Changes to an antibody Fv modelled against an actinomycete MFS transporter

The starting design is an antibody Fv, with a heavy chain (HC) and a light chain (LC), set against an MFS transporter from Actinomycetes, or possibly one domain of it. Numbering is sequential along each chain rather than by an antibody scheme. All structures and binding changes here come from a predictive model's assessment of each variant's interface, and none is measured.

Target: MHWPAPVMVLDPSASTGPVLVTVEYRVPADHADAFTDAMEAVGRSRLRTGALRWDLFRDGSQPDTYLEVFAVAPWEEHERQHSGRLTGYDRSAEEKARSLLDPGHPFKVSHYLPARRNSG

Starting design: VH: EVQLVESGGGVVQPGGSLRLSCVASGFTVSKHHMNWVRQAPGKGLEWVAFVSQGGGKKYYAESVRGRFTISRDDSKNTVFLQMDSLRPEDTAIYYCAKEQYLLYPATLYALIYHWGQGTLVTVSS VL: QSALTQPASVSGSPGQSITISCTGTTSDVGGFDYVSWYQQHPGKAPKAIIFDVSQRLSGISNRFSGSKFGNTASLTISGLQAEDEADYYCAAALDDYTWLFGGGTKVTVL

Structure prediction before any mutation:
Amino acid sequence: MHWPAPVMVLDPSASTGPVLVTVEYRVPADHADAFTDAMEAVGRSRLRTGALRWDLFRDGSQPDTYLEVFAVAPWEEHERQHSGRLTGYDRSAEEKARSLLDPGHPFKVSHYLPARRNSG
Amino acid sequence: EVQLVESGGGVVQPGGSLRLSCVASGFTVSKHHMNWVRQAPGKGLEWVAFVSQGGGKKYYAESVRGRFTISRDDSKNTVFLQMDSLRPEDTAIYYCAKEQYLLYPATLYALIYHWGQGTLVTVSS
Amino acid sequence: QSALTQPASVSGSPGQSITISCTGTTSDVGGFDYVSWYQQHPGKAPKAIIFDVSQRLSGISNRFSGSKFGNTASLTISGLQAEDEADYYCAAALDDYTWLFGGGTKVTVL
Repeated sequence: MHWPAPVMVLDPSASTGPVLVTVEYRVPADHADAFTDAMEAVGRSRLRTGALRWDLFRDGSQPDTYLEVFAVAPWEEHERQHSGRLTGYDRSAEEKARSLLDPGHPFKVSHYLPARRNSG
Repeated sequence: EVQLVESGGGVVQPGGSLRLSCVASGFTVSKHHMNWVRQAPGKGLEWVAFVSQGGGKKYYAESVRGRFTISRDDSKNTVFLQMDSLRPEDTAIYYCAKEQYLLYPATLYALIYHWGQGTLVTVSS
Repeated sequence: QSALTQPASVSGSPGQSITISCTGTTSDVGGFDYVSWYQQHPGKAPKAIIFDVSQRLSGISNRFSGSKFGNTASLTISGLQAEDEADYYCAAALDDYTWLFGGGTKVTVL
């Protein structure tokens, strides 16, 4: 079971910048290499479907904890050669990575907006 | 609230032309991808055309390619569908539609969420 | 521009459960992983009810549920009520920013 973040409705009329997404994963040590490999496909999926950048980090203090970080701006017309919408490959990549998590620790998603608000 | 109001429908002969307009309020058209979707009487929904937020990408259903042109006038918050070489099978209610972006939880979705009331185009033989 | 395949009609009695199928080809598998569902009452524009196969939009009764297996997505309406009588469409967003709709299913409440 996972703890999904609430649905965030993206409104380009109100924002001056992208939304930063973080996903915290707990991964058993014997799944670490497989998880990292699976997350490379997840990262490619994020970038193709609207992310501006993507990174995966390991917590320096908690060796079984990983942080995925990416920013999305779906309202912008992009010059990317491979931009598009989600496919079954994207779903398969996410499911593979999630199958490797510690089942007792659901992944945790956070959404961050640009710190500065629009001027009034 | 988001509103889309289509106009320009009517009755035309085969081979004729019509220009549909979609005036938007409650959001800024220039920041969104926009679509036309049609529904023939008693039939299902058929996607017709797409124009990207910047206008640089336009896509058409194969059934209308070469005959229909989607365009936008962002200064008037309006989207158009120019329909040329009309055929009886183009008879339908034409809806203007806006995509909504959803982030859930880490996956980015597009959904056709806002629809106008439609404008009827009848191509009589 | 093939439509996704739906049954033309499905009927049920009040209180029963019904299921509407939406089937594509193997080449459409990607689109079916992100299926949305729309309800349309006569004379009205379509209304989105489910996205991402199974996620209900705000205000949609939990009597509506969605699932997918292979190339077939399904919408189930439990506890069927008179107001559920409408047309229902599945839809998939395709990689090239286009959309594919099913042919629609008329639900009749007996």

CDR-H3 makes much of the contact. HC Y101 and L103 form backbone hydrogen bonds with target L10 and M8, the L103 side chain rests against target V21 and H111, and HC E99 forms a salt bridge with target R85. The LC covers the target stretch from S83 to R91.

Round 1 combines HC K31L in CDR-H1 with LC A93D in CDR-L3, and predicted affinity decreases sharply. HC residue 31 moves from target P12 to S13, while the new aspartate's backbone bonds to target R85. The pose shifts and HC E99 loses its salt bridge to that arginine, perhaps because a second acid nearby disturbs the pairing.

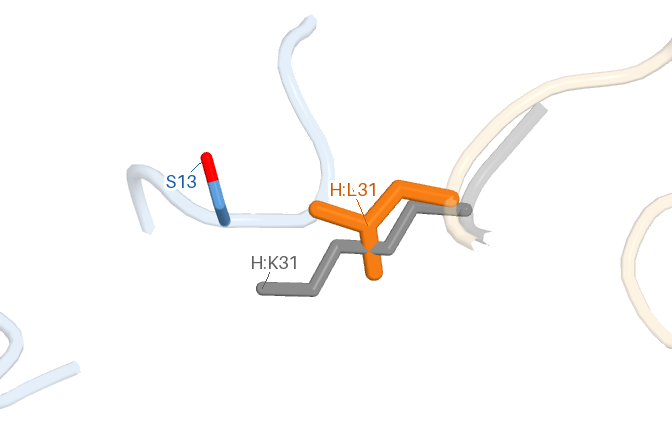
HC K31L beside target S13, with the old binder laid onto the new pose; in close-ups the old side chain is gray, the new one orange and target residues blue. Here and below, any dashes link polar atoms that lie close in one sampled model; only those that persist from model to model count as bonds in the text.

In round 2, HC G54R in CDR-H2 and HC T107Y in CDR-H3 score below the starting design. The arginine gains a salt bridge to target E76. The tyrosine keeps the threonine's contacts with target L86 and E94 and also reaches S45, R46 and T49. Fitting these larger side chains may carry a cost, since the binder shifts and the bridge from HC E99 to target R85 breaks.

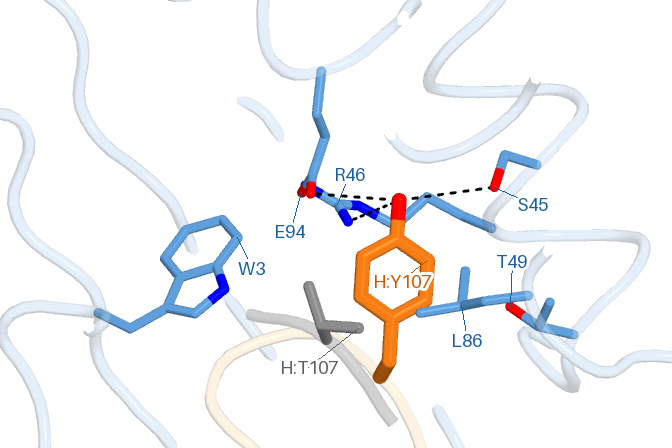
HC T107Y with target W3, S45, R46, T49, L86 and E94.

Round 3 brings HC L103R and Y104T into CDR-H3, and the calculation strongly disfavors them. The leucine previously lay against target M8, L10, V21 and H111, and the tyrosine against P6 and V7. The variant cannot be placed reliably, so its contacts are unknown, but a charge would plausibly suit such a nonpolar patch poorly.

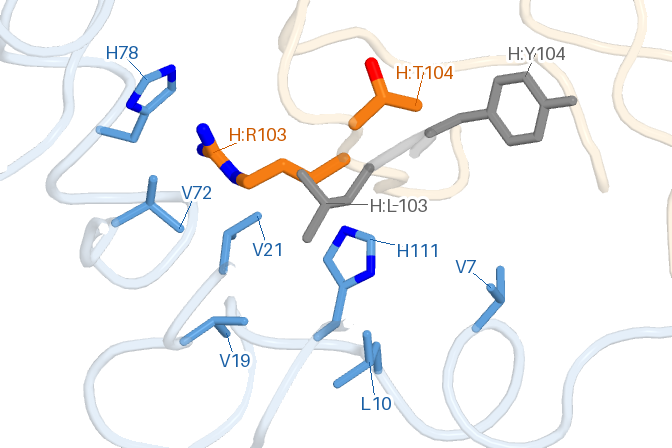
HC L103R and Y104T with target V7, L10, V19, V21, V72 and H111.

Round 4 tests HC Y101F and P105G, also in CDR-H3, and predicted affinity increases. Without the hydroxyl, the ring at HC 101 retains target L10 and P74 and adds P12, all nonpolar neighbours. The glycine gives up proline's contact with target V109 but keeps the backbone bond to H111, and its flexibility may help the loop settle. The pose shifts, and this variant becomes the running best despite losing the HC E99 salt bridge.

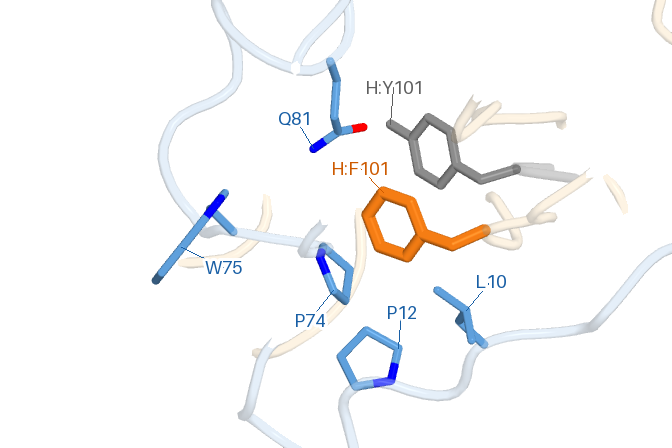
HC Y101F with target L10, P12, P74, W75 and Q81.

The changes in round 5, HC G105M and LC Y34T in CDR-L1, are expected to hurt. Methionine adds contact with target F107 and V109, and threonine touches target R85 as the tyrosine did. However, the binder moves, separating HC F101 from target P12 and breaking the bond between HC Y104 and target W3. Extra bulk at HC 105 may displace the loop.

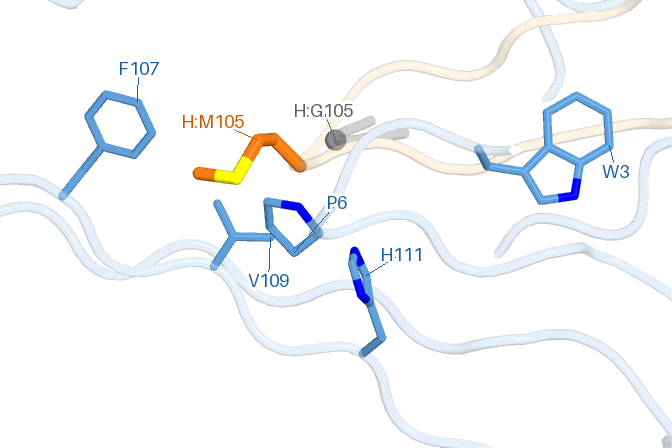
HC G105M with target W3, P6, F107, V109 and H111.

With HC S52Y in CDR-H2 and HC Y104L, round 6 scores level with the running best. The new tyrosine only grazes target Q81 and H82, where serine had no stable contact. The leucine trades target W3 and V7 for A5, suggesting that an aromatic ring is not essential at HC 104. Neither change is kept.

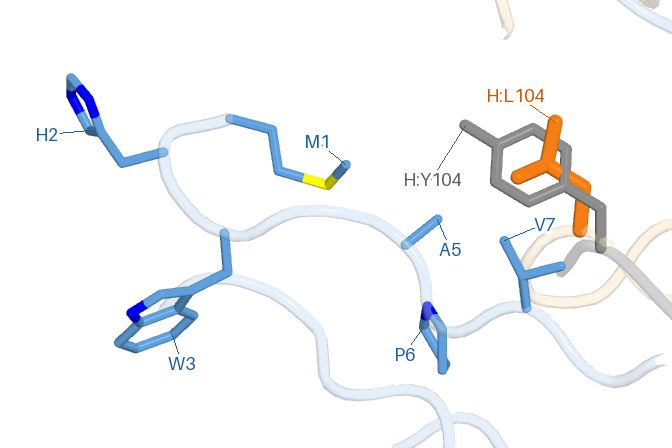
HC Y104L with target residues including W3, A5, P6 and V7.

Round 7 joins HC H33E in CDR-H1, HC T107H and LC G30E in CDR-L1, a set the calculation favors. HC residue 33 switches its hydrogen bond from target Q81 to H82, a reasonable partner for a carboxylate. The histidine at HC 107 keeps target L86 and bonds to E94. LC residue 30, previously unengaged, meets target T87 and pairs backbones with G88. The shifted pose also restores the bridge between HC E99 and target R85. All three changes carry forward, with their separate effects unresolved.

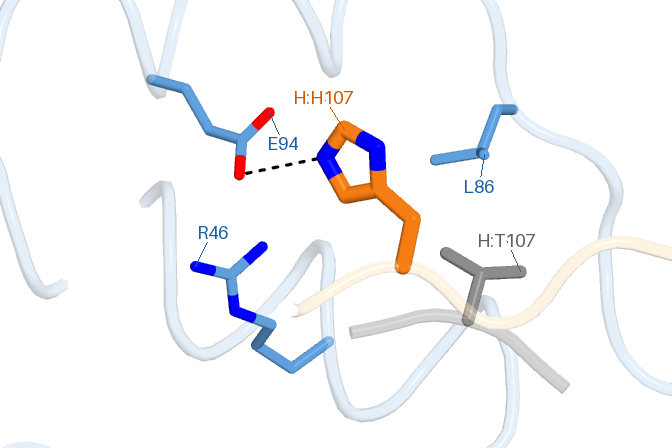
HC T107H with target R46, L86 and E94.

In round 8, HC L103F with LC D33E and Y34M, both in CDR-L1, scores far below the running best. Phenylalanine retains most of the leucine's neighbours but loses target L10. The longer acid abandons the salt bridge to target R91 for contact with T87 and G88, and methionine keeps only L86, losing T87 and the tyrosine's bond to the R91 backbone. The weakened CDR-L1 hold on R91 may matter as much as the fit at HC 103.

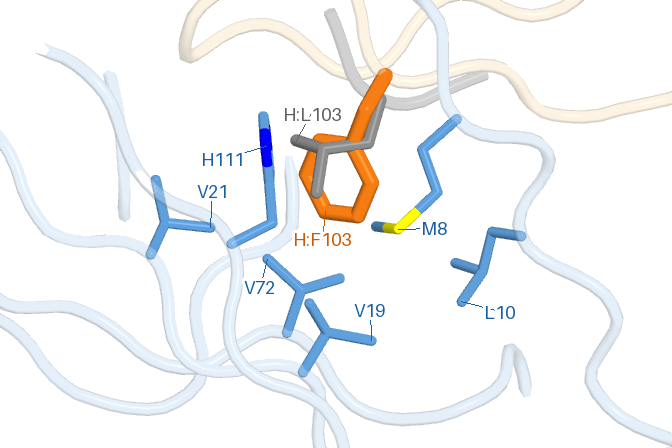
HC L103F with target M8, L10, V19, V21, V72 and H111.

Round 9 introduces HC F50I in CDR-H2, HC L103V and LC T98D in CDR-L3, and predicted affinity decreases. Valine still touches target M8 and L10 but appears too short to reach V19, V21, V72 and H111. Isoleucine loses the ring's contact with target H82, and LC residue 98 loses its backbone bond to target R85. Any of these losses could contribute.

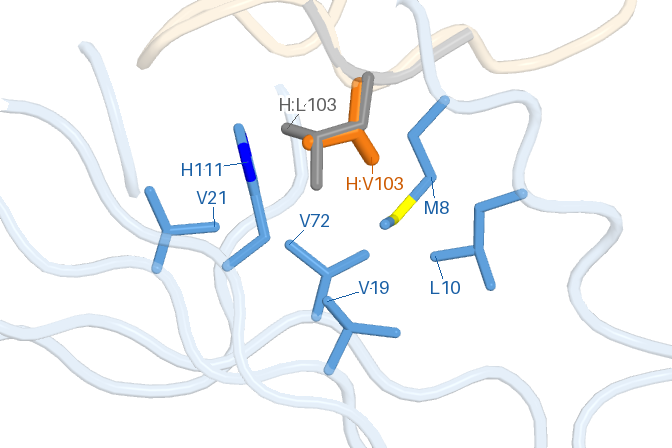
HC L103V with target M8, L10, V19, V21, V72 and H111.

The calculation disfavors round 10, which combines HC E33S, HC L102F in CDR-H3 and LC E30K. The short serine loses the hydrogen bond to target H82, and phenylalanine keeps target V9 but leaves V7. Lysine preserves the glutamate's contacts with target T87 and G88, so those contacts seem not to require an acid.

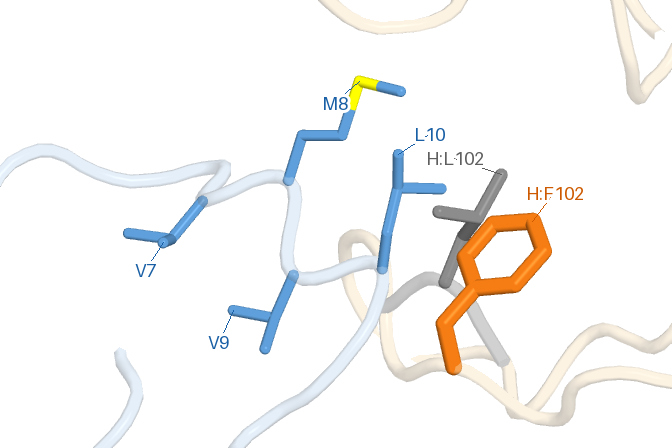
HC L102F with target V7, M8, V9 and L10.

Round 11 places HC L102F alongside HC Y104K and Y109S, all in CDR-H3, and the result scores below the running best. Phenylalanine again leaves target V7, now touching V9 and D11. Lysine exchanges target A5 and V7 for V9, and serine scarcely reaches L86, which the tyrosine covered. Thinner nonpolar packing is a plausible cause, and the shifted pose also draws CDR-H1 away from target P12.

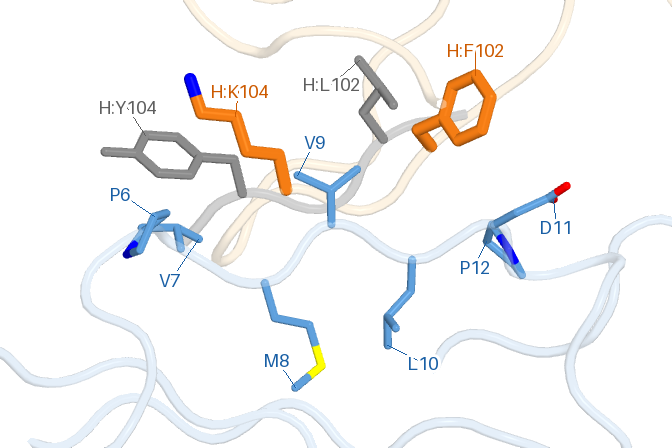
HC L102F and Y104K with the target stretch from P6 to P12.

In round 12, HC H32Y in CDR-H1 and HC H107S are expected to help. Where histidine touched target P12 and bonded to S13, tyrosine lies against D11 and S13 and bonds to D11, a natural partner for its hydroxyl. Serine gives up the bond to target E94 and makes only faint contacts, so that bond appears dispensable. HC L103 now pairs backbones with target L10 and reaches P12. The pair enters the running best.

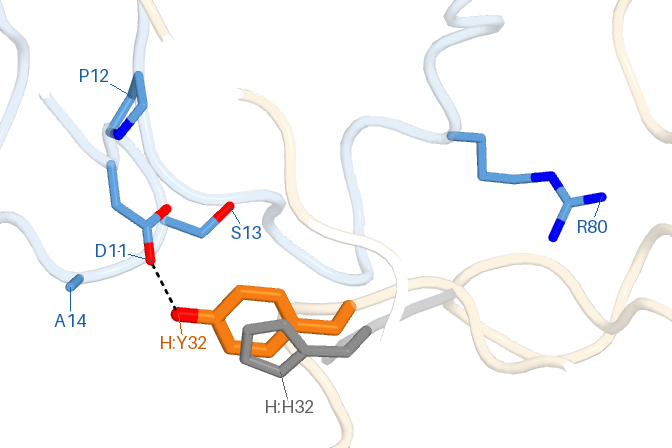
HC H32Y with target D11, P12, S13, A14 and R80.

Round 13 tries HC Q53E in CDR-H2 with HC G105P, and predicted affinity decreases. Glutamate rests on target W75 as glutamine did. Proline regains target V109, but HC L103 loses target P12 and HC A106 loses W3 and F70. As with methionine, a side chain at HC 105 may gain local contact at its neighbours' expense.

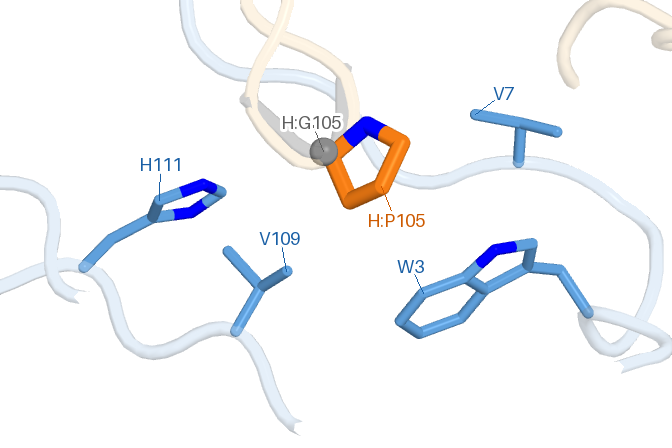
HC G105P with target W3, V7, V109 and H111.

Round 14 pairs HC E99Q in CDR-H3 with LC D95E in CDR-L3, and the two are expected to hurt. The neutral glutamine reduces the salt bridge with target R85 to a hydrogen bond. LC residue 95 loses its backbone bond to R85, instead bridging to target R48 and touching T87. The new bridge seemingly does not make up for the looser hold on R85.

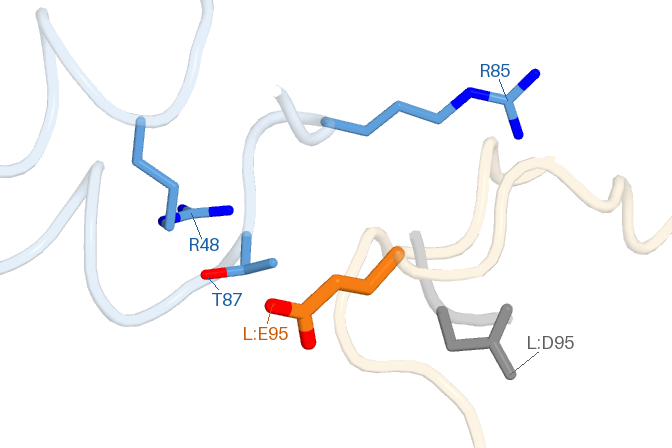
LC D95E with target R48, R85 and T87.

The best design overall is that of round 12, carrying HC H32Y, H33E, Y101F, P105G and T107S with LC G30E. It scores far above the start, and its interface is predicted with confidence.

Final design: VH: EVQLVESGGGVVQPGGSLRLSCVASGFTVSKYEMNWVRQAPGKGLEWVAFVSQGGGKKYYAESVRGRFTISRDDSKNTVFLQMDSLRPEDTAIYYCAKEQFLLYGASLYALIYHWGQGTLVTVSS VL: QSALTQPASVSGSPGQSITISCTGTTSDVEGFDYVSWYQQHPGKAPKAIIFDVSQRLSGISNRFSGSKFGNTASLTISGLQAEDEADYYCAAALDDYTWLFGGGTKVTVL

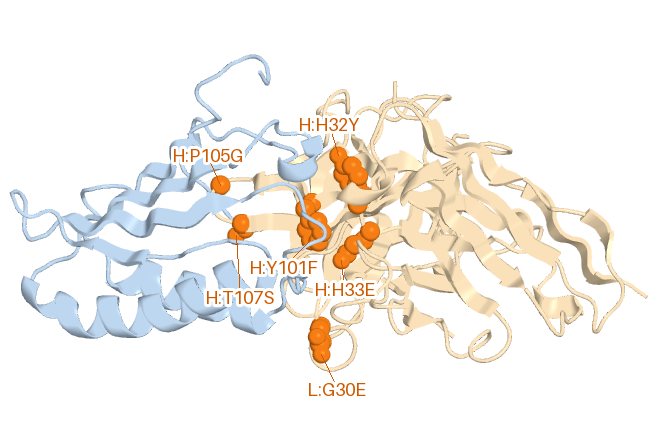
The whole final complex, with the target pale blue, the binder pale orange and side chains that differ from the start as orange spheres.

The predictions favor a binder that holds two regions of this target. On the nonpolar surface around target V9, L10, P12, V21 and H111, they favor leucines at HC 102 and 103, supported by phenylalanine at HC 101, glycine at HC 105 and a tyrosine at HC 32 that bonds to target D11. Around target R85 and R91, they favor the acids HC E99 and LC D52 as salt-bridge partners, LC D33 against R91, backbone bonds from CDR-L3 to R85, and tyrosines at LC 34 and HC 109 over target L86. HC 104 tolerates leucine, and HC 107 can be small.

The changes to avoid are a charged, larger or smaller side chain at HC 103, phenylalanine at HC 102, bulk at HC 105, replacement of LC Y34, and loss of the charge at HC 99. Because every change was tried in combination, these preferences remain inferences. Added contacts alone are a poor guide, as several disfavored variants gain new ones while disturbing those already in place.